# Designing a minibinder for a Sinobacterium hemerythrin-family protein

The target is the hemerythrin HHE cation binding domain-containing protein from Sinobacterium.

Target sequence: MNTSLQIDLQQTAAAPLVAAYHRYMDELLVLQQESLVAGELSLALDFWQLHVAMLRCHAEIEDRYLEQVSAEQQASWRWPATLYLAEHRKILQFAERVEARLSAMQAPLALRQIVEEIDKQRSYKNLLEHHEEREEIALLLEMPKTAAVLTAALERDIVSQWTQLYQAQQPSLASLQQRLQRLRR

Starting binder: SKEEFEEKIERLMEKIRKGEPPIEELFAEFLDILDEVIDDDELMEVMNDYMDDIYDLLDALADRQR

Modelled complex:
């Protein structure tokens, strides 16, 4: 099985958990694109829904605490909290466009249609990946040092909300992976 | 036009290199430019060529201001 899809749930600290969930979301996006390349629109949409649900949960949880960071708490941060908040909004806007395009497609998919959609998703993927890196190399290292109370609250919500969503997705994910594996044969 | 859009991107990149205006305003300008590409396939192709460079410049600016 793909190790990006398996998360160490004994971990409770924000930095390693968020990084693990970033890899999980990235892999769901790859599986969505692989399904699309295979011409399987229904499967691609199902992987997309798992991906975007994790993305929405991510943004909601982080925004809640980023909105509370004071000017003093973020004074030494590489990036201000408003940047992360704005990036979340933009990423979600691009995700809505991907979802709209996928939902408007009808099988059977023409090869040109598949190629064009993969190309169009590059901007979403670039935006998402740069945002993930920024959080991993800056925010999640800096926030615990200057905003420990908010970080502890964030960690509790990751465990109680984001991890619960991840666990709820596992039966669906297993079914989708079996469908995809049969196509690989 | 594609050429006019590229000039807009290059002007943004030059502002980032200079660090004027403040990084929050520069990032907001970048995000506003993304609104132009979100529904325009031609501009999206152009933006994909510049996104890494823009982020690299913003990272460098953030480092200089810390």

All structures and outcomes here are computed predictions, not laboratory measurements.

## Mutant 1

Problem: Suppose the starting binder carries D39E, D41A, M51F and Y55M. Is it predicted to bind more poorly?

Solution: Yes, more poorly. On binder helix 3, A41 loses the salt bridge to target K120, and M55 gives up tyrosine's hydrogen bond to target E87 and packing against R134. These losses may outweigh F51 reaching target H130. Loop residue E39 still pairs with target R97.

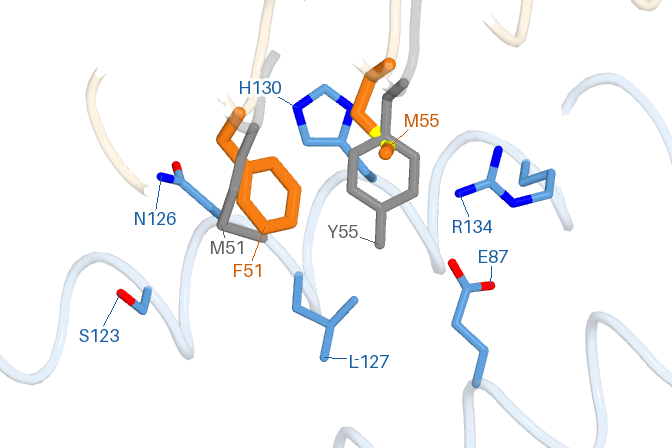
M51F and Y55M near target E87, H130 and R134, with old side chains gray, new ones orange and target residues blue. Each close-up shows one of several predicted models, with close polar atoms joined by dashes; the text counts only contacts that most of the models share.

## Mutant 2

Problem: Should I expect I38F and M44V to boost binding?

Solution: No, expect a steep decline. Originally, I38 on helix 2 rests against target Q93, F94 and R97, and M44 on helix 3 against K120 and S123. The mutant cannot be placed reliably, so its contacts offer no explanation.

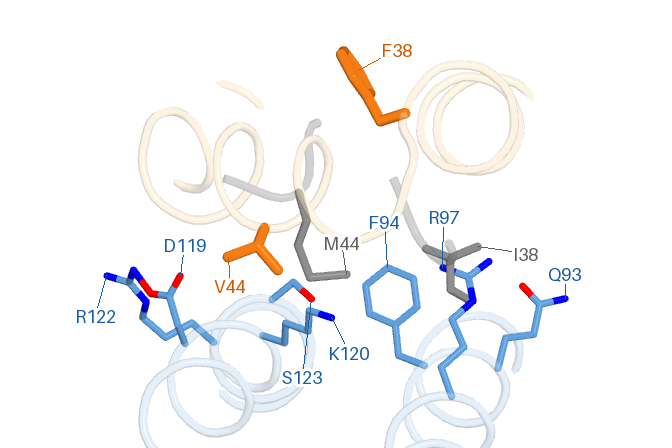
I38F and M44V with target F94, R97, K120 and S123.

## Mutant 3

Problem: What happens to predicted affinity with L34M and M44V?

Solution: It falls. On helix 2, M34 keeps leucine's contacts with target K90 and F94. The shorter V44 leaves target K120 and only grazes S123, while binder L58 loses target W79. Thinner packing may be responsible.

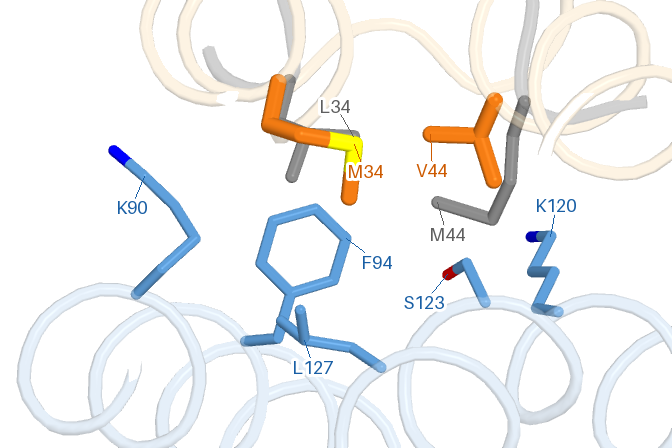
L34M and M44V with target K90, F94, K120 and S123.

## Mutant 4

Problem: Suppose F27Y and M44V are present. Does modelled binding weaken?

Solution: Yes, it weakens. Y27 on helix 2 stays against target L83 and E87 and adds a hydrogen bond to E87. However, V44 only skims target K120 and S123, and binder Y55 loses target R134. The new bond apparently does not compensate.

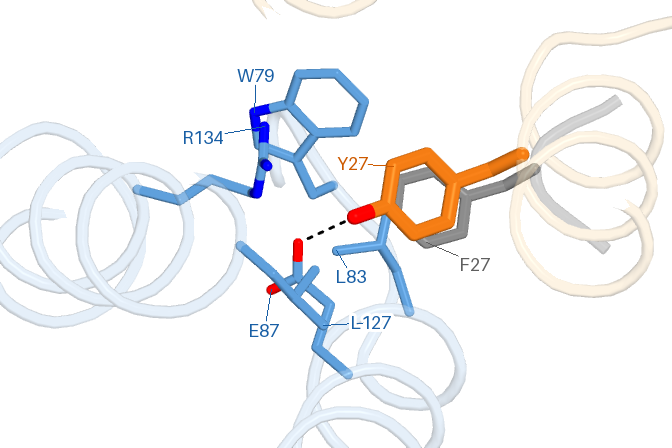
F27Y with target L83, E87 and R134.

## Mutant 5

Problem: Should I expect D41S and D59F to strengthen binding?

Solution: Yes, a boost is predicted. On helix 3, D59 contacted target R78 and W79 and formed a salt bridge with R134. F59 lies against all of these and reaches I137 and A138. Burying a broad ring plausibly outweighs losing that bridge and, through D41S, the bridge to target K120. This becomes the best design so far, and both mutations carry forward.

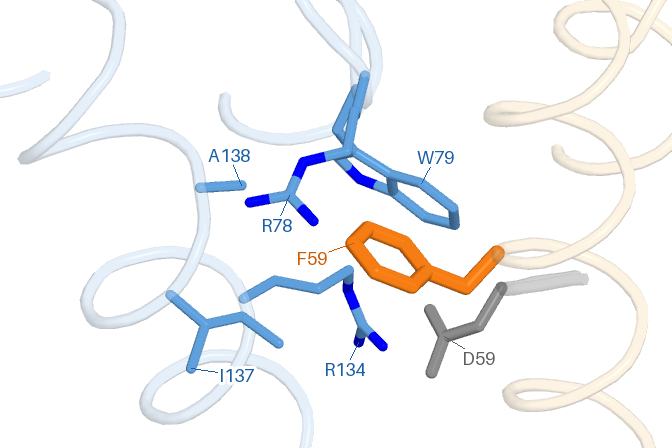
D59F with target R78, W79, R134, I137 and A138.

## Mutant 6

Problem: How does predicted affinity respond to E24D, D35N, F59L and D63E?

Solution: It falls sharply. L59 retains only target W79 from the ring's broad patch. On helix 2, N35 trades a salt bridge to target K90 for a hydrogen bond, and D24 remains peripheral. E63 on helix 3 gains a bridge to target R78, apparently too little to offset the losses.

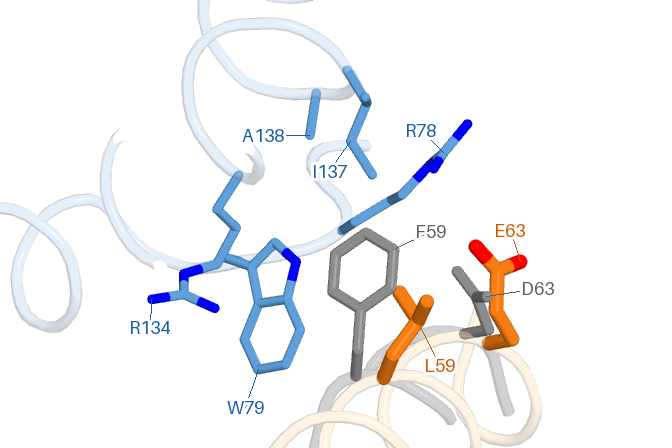
F59L and D63E with target R78, W79, R134 and I137.

## Mutant 7

Problem: Suppose the best design so far gains D35E and I38M. Is a poorer binder predicted?

Solution: Yes, a poorer one. E35 keeps the bridge to target K90, adds one to R97 and touches F94. M38 holds target F94 and R97 but loses Q93. These contacts do not readily explain the decline.

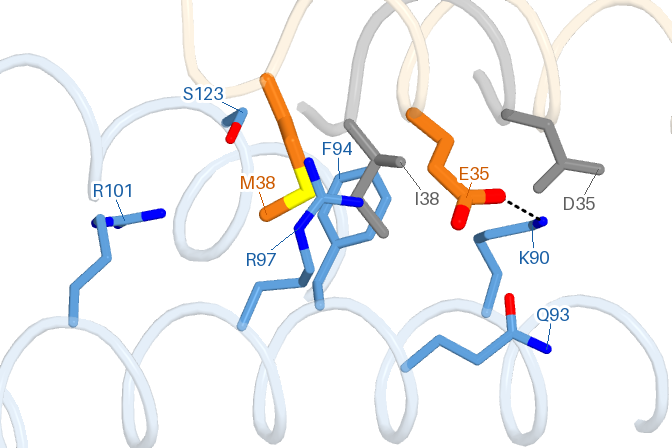
I38M and D35E with target K90, Q93, F94 and R97.

## Mutant 8

Problem: Should I expect F27M, L34M, D52E and Y55F to improve binding?

Solution: No, expect a large decline. M27 loses target A86 and E87, while M34 loses K90 and L127. On helix 3, E52 gives up the hydrogen bond to target H130, and F55 loses L127. Both helices seem to loosen, with no single mutation clearly responsible.

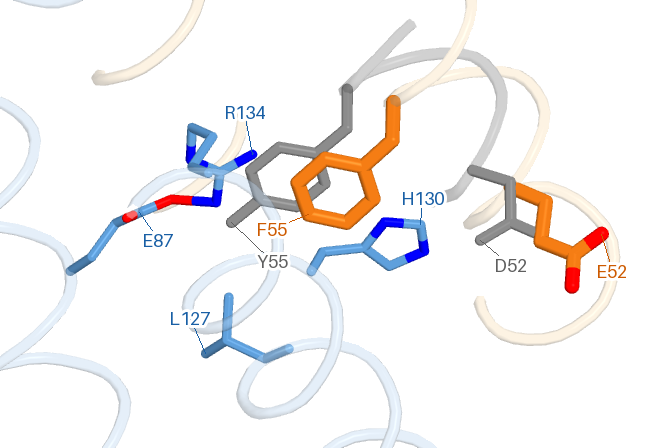
Y55F and D52E with target E87, L127, H130 and R134.

## Mutant 9

Problem: What do L34M and Y55M do to predicted affinity?

Solution: It drops steeply. M34 again holds only target F94. M55 keeps target H130 but loses L127 and R134, and binder F27 slips off target W79. A flexible methionine probably covers this surface less well than tyrosine's flat ring.

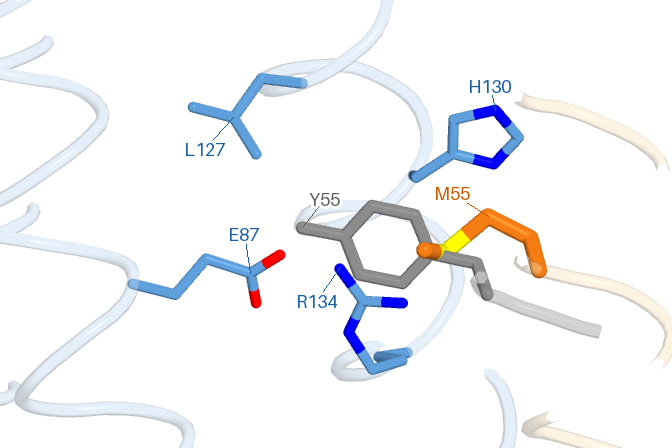
Y55M with target E87, L127, H130 and R134.

## Mutant 10

Problem: Suppose L34F and M44L are introduced. Does computed binding suffer?

Solution: Yes, severely. L44 touches target S123 just as methionine does. F34, although larger than leucine, loses target K90 and L127 and keeps only F94, suggesting that a rigid ring fits poorly here.

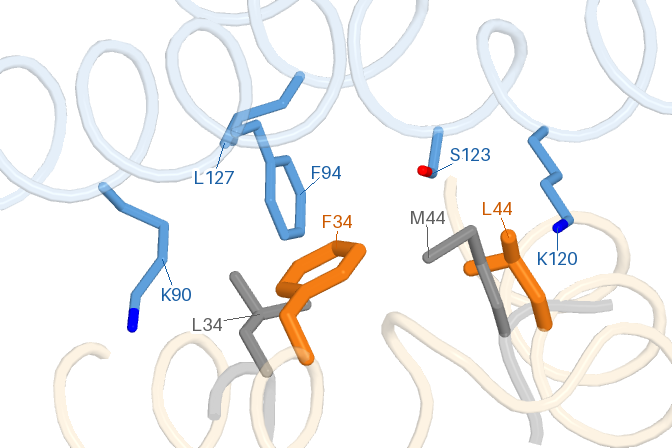
L34F and M44L with target K90, F94, S123 and L127.

## Mutant 11

Problem: Should I expect a boost from L58K and R66M?

Solution: No, a large decline is predicted. K58 on helix 3 exchanges packing against target W79 for a positive charge near R134, probably a repulsive one. In the terminal loop, M66 removes a like-charge pairing with target R78 but loses W77 and the hydrogen bond to S76's backbone.

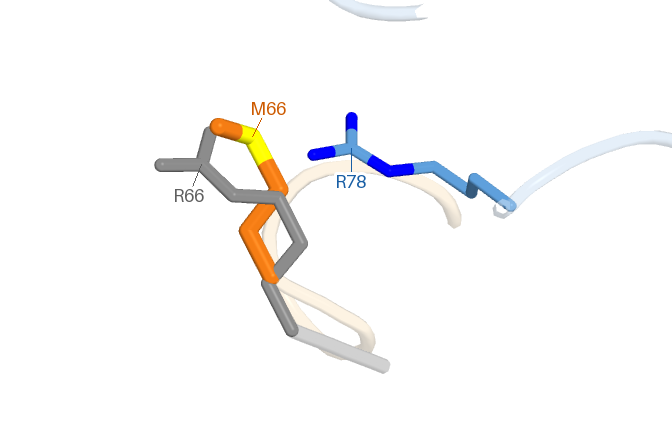
R66M beside target R78, with the old binder laid onto the new pose.

## Mutant 12

Problem: What happens to predicted affinity with A28Q, I38F, M44V and M51F?

Solution: It rises. F38 leaves target Q93, keeps F94 and R97, and reaches V98, R101 and Y124. F51 adds target H130 to N126 and L127. V44 shifts from target S123 to R122, and Q28 on helix 2 makes no lasting contact. Broader aromatic packing is a plausible cause. I38F and M44V fared badly in mutant 2, so their context apparently matters. All four mutations carry forward into the new best design so far.

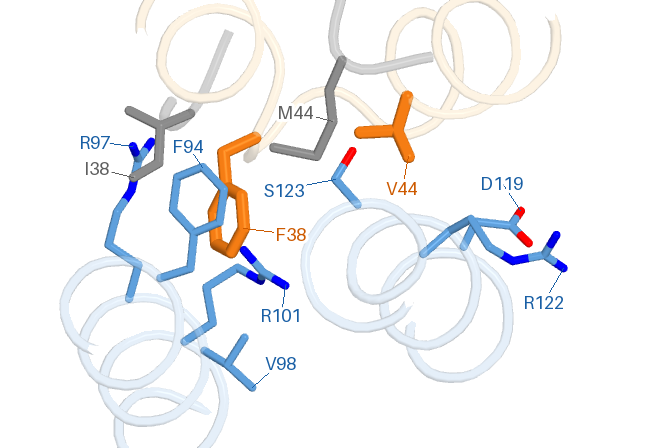
I38F and M44V with target F94, R97, V98, R101 and R122.

## Mutant 13

Problem: Suppose L34F, D35E, S41K and F51W are added. Is weaker binding predicted?

Solution: Yes, far weaker. Beforehand, binder L34, D35, S41 and F51 engage target F94, K90/R97, K120 and N126/L127/H130, respectively. No reliable arrangement emerges for the mutant, so crowding by the larger side chains, or repulsion between binder K41 and target K120, remains conjecture.

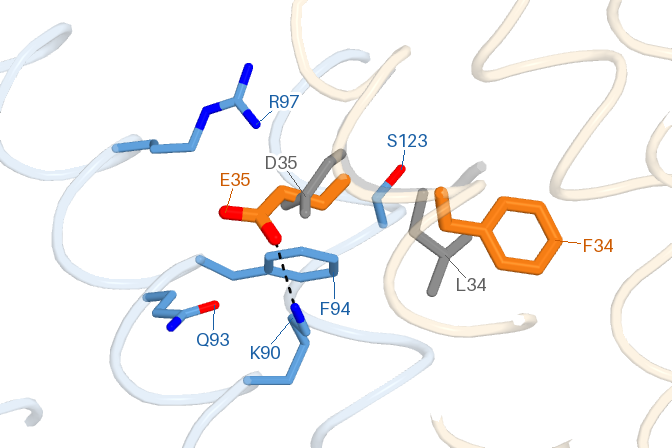
D35E and L34F with target K90, F94 and R97.

## Mutant 14

Problem: Should I expect F38Y and D52E to help binding?

Solution: No, expect a sharp decline. Y38 forms hydrogen bonds to target R101 and the backbone of F94 but loses V98 and Y124, and binder D39 loses its bridge to target R97. E52 keeps the bond to target H130. The added hydroxyl may displace the ring from its hydrophobic seat.

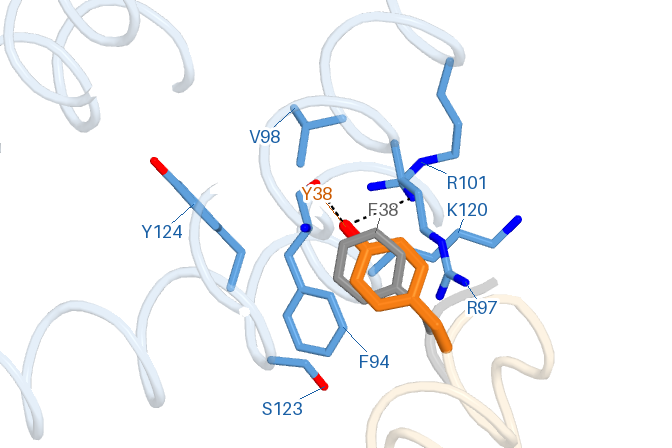
F38Y with target F94, R97, V98, R101 and Y124.

## Mutant 15

Problem: Where does predicted affinity go with F27Y and F59S?

Solution: It falls a long way. Y27 again forms a hydrogen bond to target E87 but loses W79 and A86. Small, polar S59 merely brushes target R78 and W79, abandoning R134 and I137. Binder Y55 also loses target W79 and L127, so packing around W79 seems to unravel.

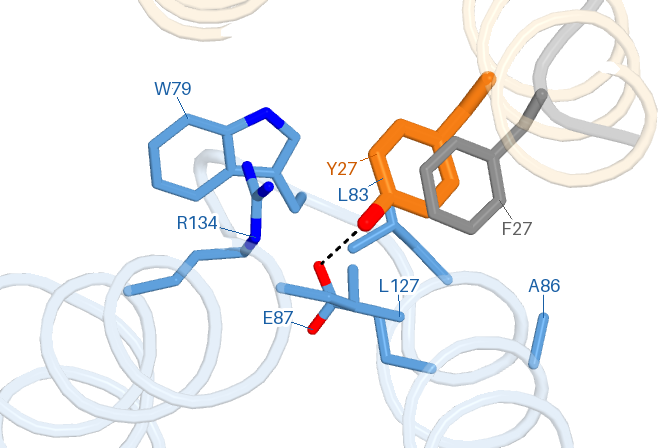
F27Y with target W79, L83, A86 and E87.

## Mutant 16

Problem: Suppose L34M and S41A are present. Does the modelled binder get worse?

Solution: No, it is about as good as before. A41 touches target K120 as serine does. M34 keeps target F94 and adds S123 and L127, while binder R66 loses its bond to target S76. Methionine at 34 thus appears tolerable in this setting. Neither mutation is kept.

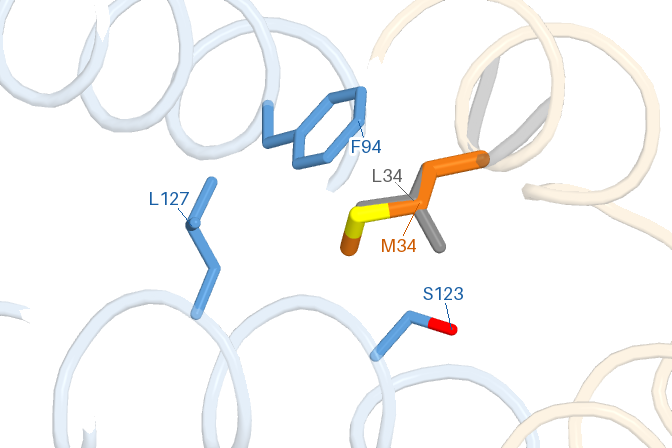
L34M with target F94, S123 and L127.

## Mutant 17

Problem: Should I expect F51W, L58W, F59L and R66H to tighten binding?

Solution: No, a large decline is predicted. W51 adds target S123, and H66 moves its backbone hydrogen bond from target S76 to W77. However, W58 only grazes target W79 and R134, and L59 again loses R78, R134 and I137. Poorer packing at this end of helix 3 may dominate.

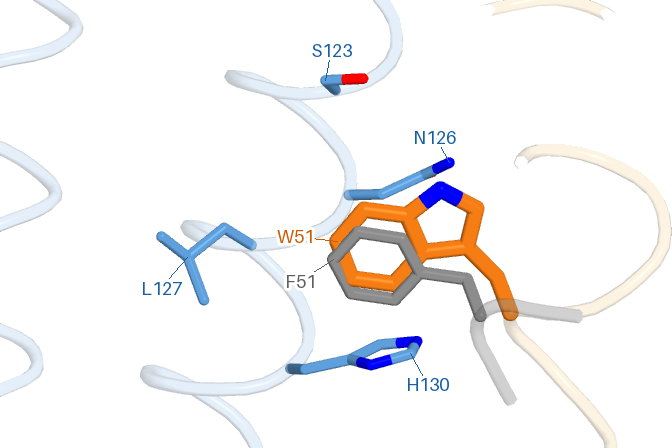
F51W with target S123, N126, L127 and H130.

## The resulting design

The best design overall is mutant 12, which carries A28Q, I38F, D41S, M44V, M51F and D59F. It has a confidently modelled interface and is predicted to bind far better than the starting binder.

Final binder: SKEEFEEKIERLMEKIRKGEPPIEELFQEFLDILDEVFDDSELVEVMNDYFDDIYDLLFALADRQR

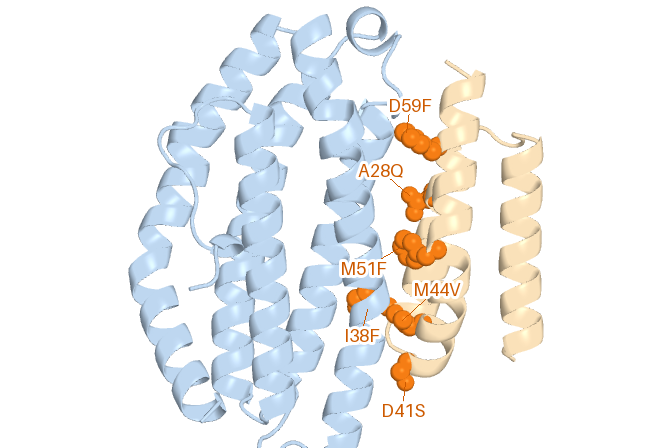
The final complex, with the target pale blue, the binder pale orange and side chains that differ from the start as orange spheres.

## What the target wants from a binder

The predictions favor aromatic packing along binder helices 2 and 3. Phenylalanine suits position 59 against target R78, W79, R134 and I137, position 38 against F94, V98 and Y124, position 51 against L127 and H130, and position 27 against W79, L83 and A86. Tyrosine at 55 both packs and forms a hydrogen bond to target E87. Leucine suits 58 beside target W79, and leucine or methionine suits 34 beside F94.

Around this core, the predictions favor aspartates: binder D35 pairs with target K90 and R97, D39 with R97 and R101, and D52 with H130. Position 41 tolerates serine or alanine.

The predictions disfavor tyrosine at 27 or 38, phenylalanine at 34, tryptophan at 51, lysine or tryptophan at 58, glutamate at 35 or 52, replacing Y55 and shrinking F59. Every mutant combines mutations, so each preference is an inference. Overall, broad, well-fitted packing appears more valuable here than an extra hydrogen bond or salt bridge.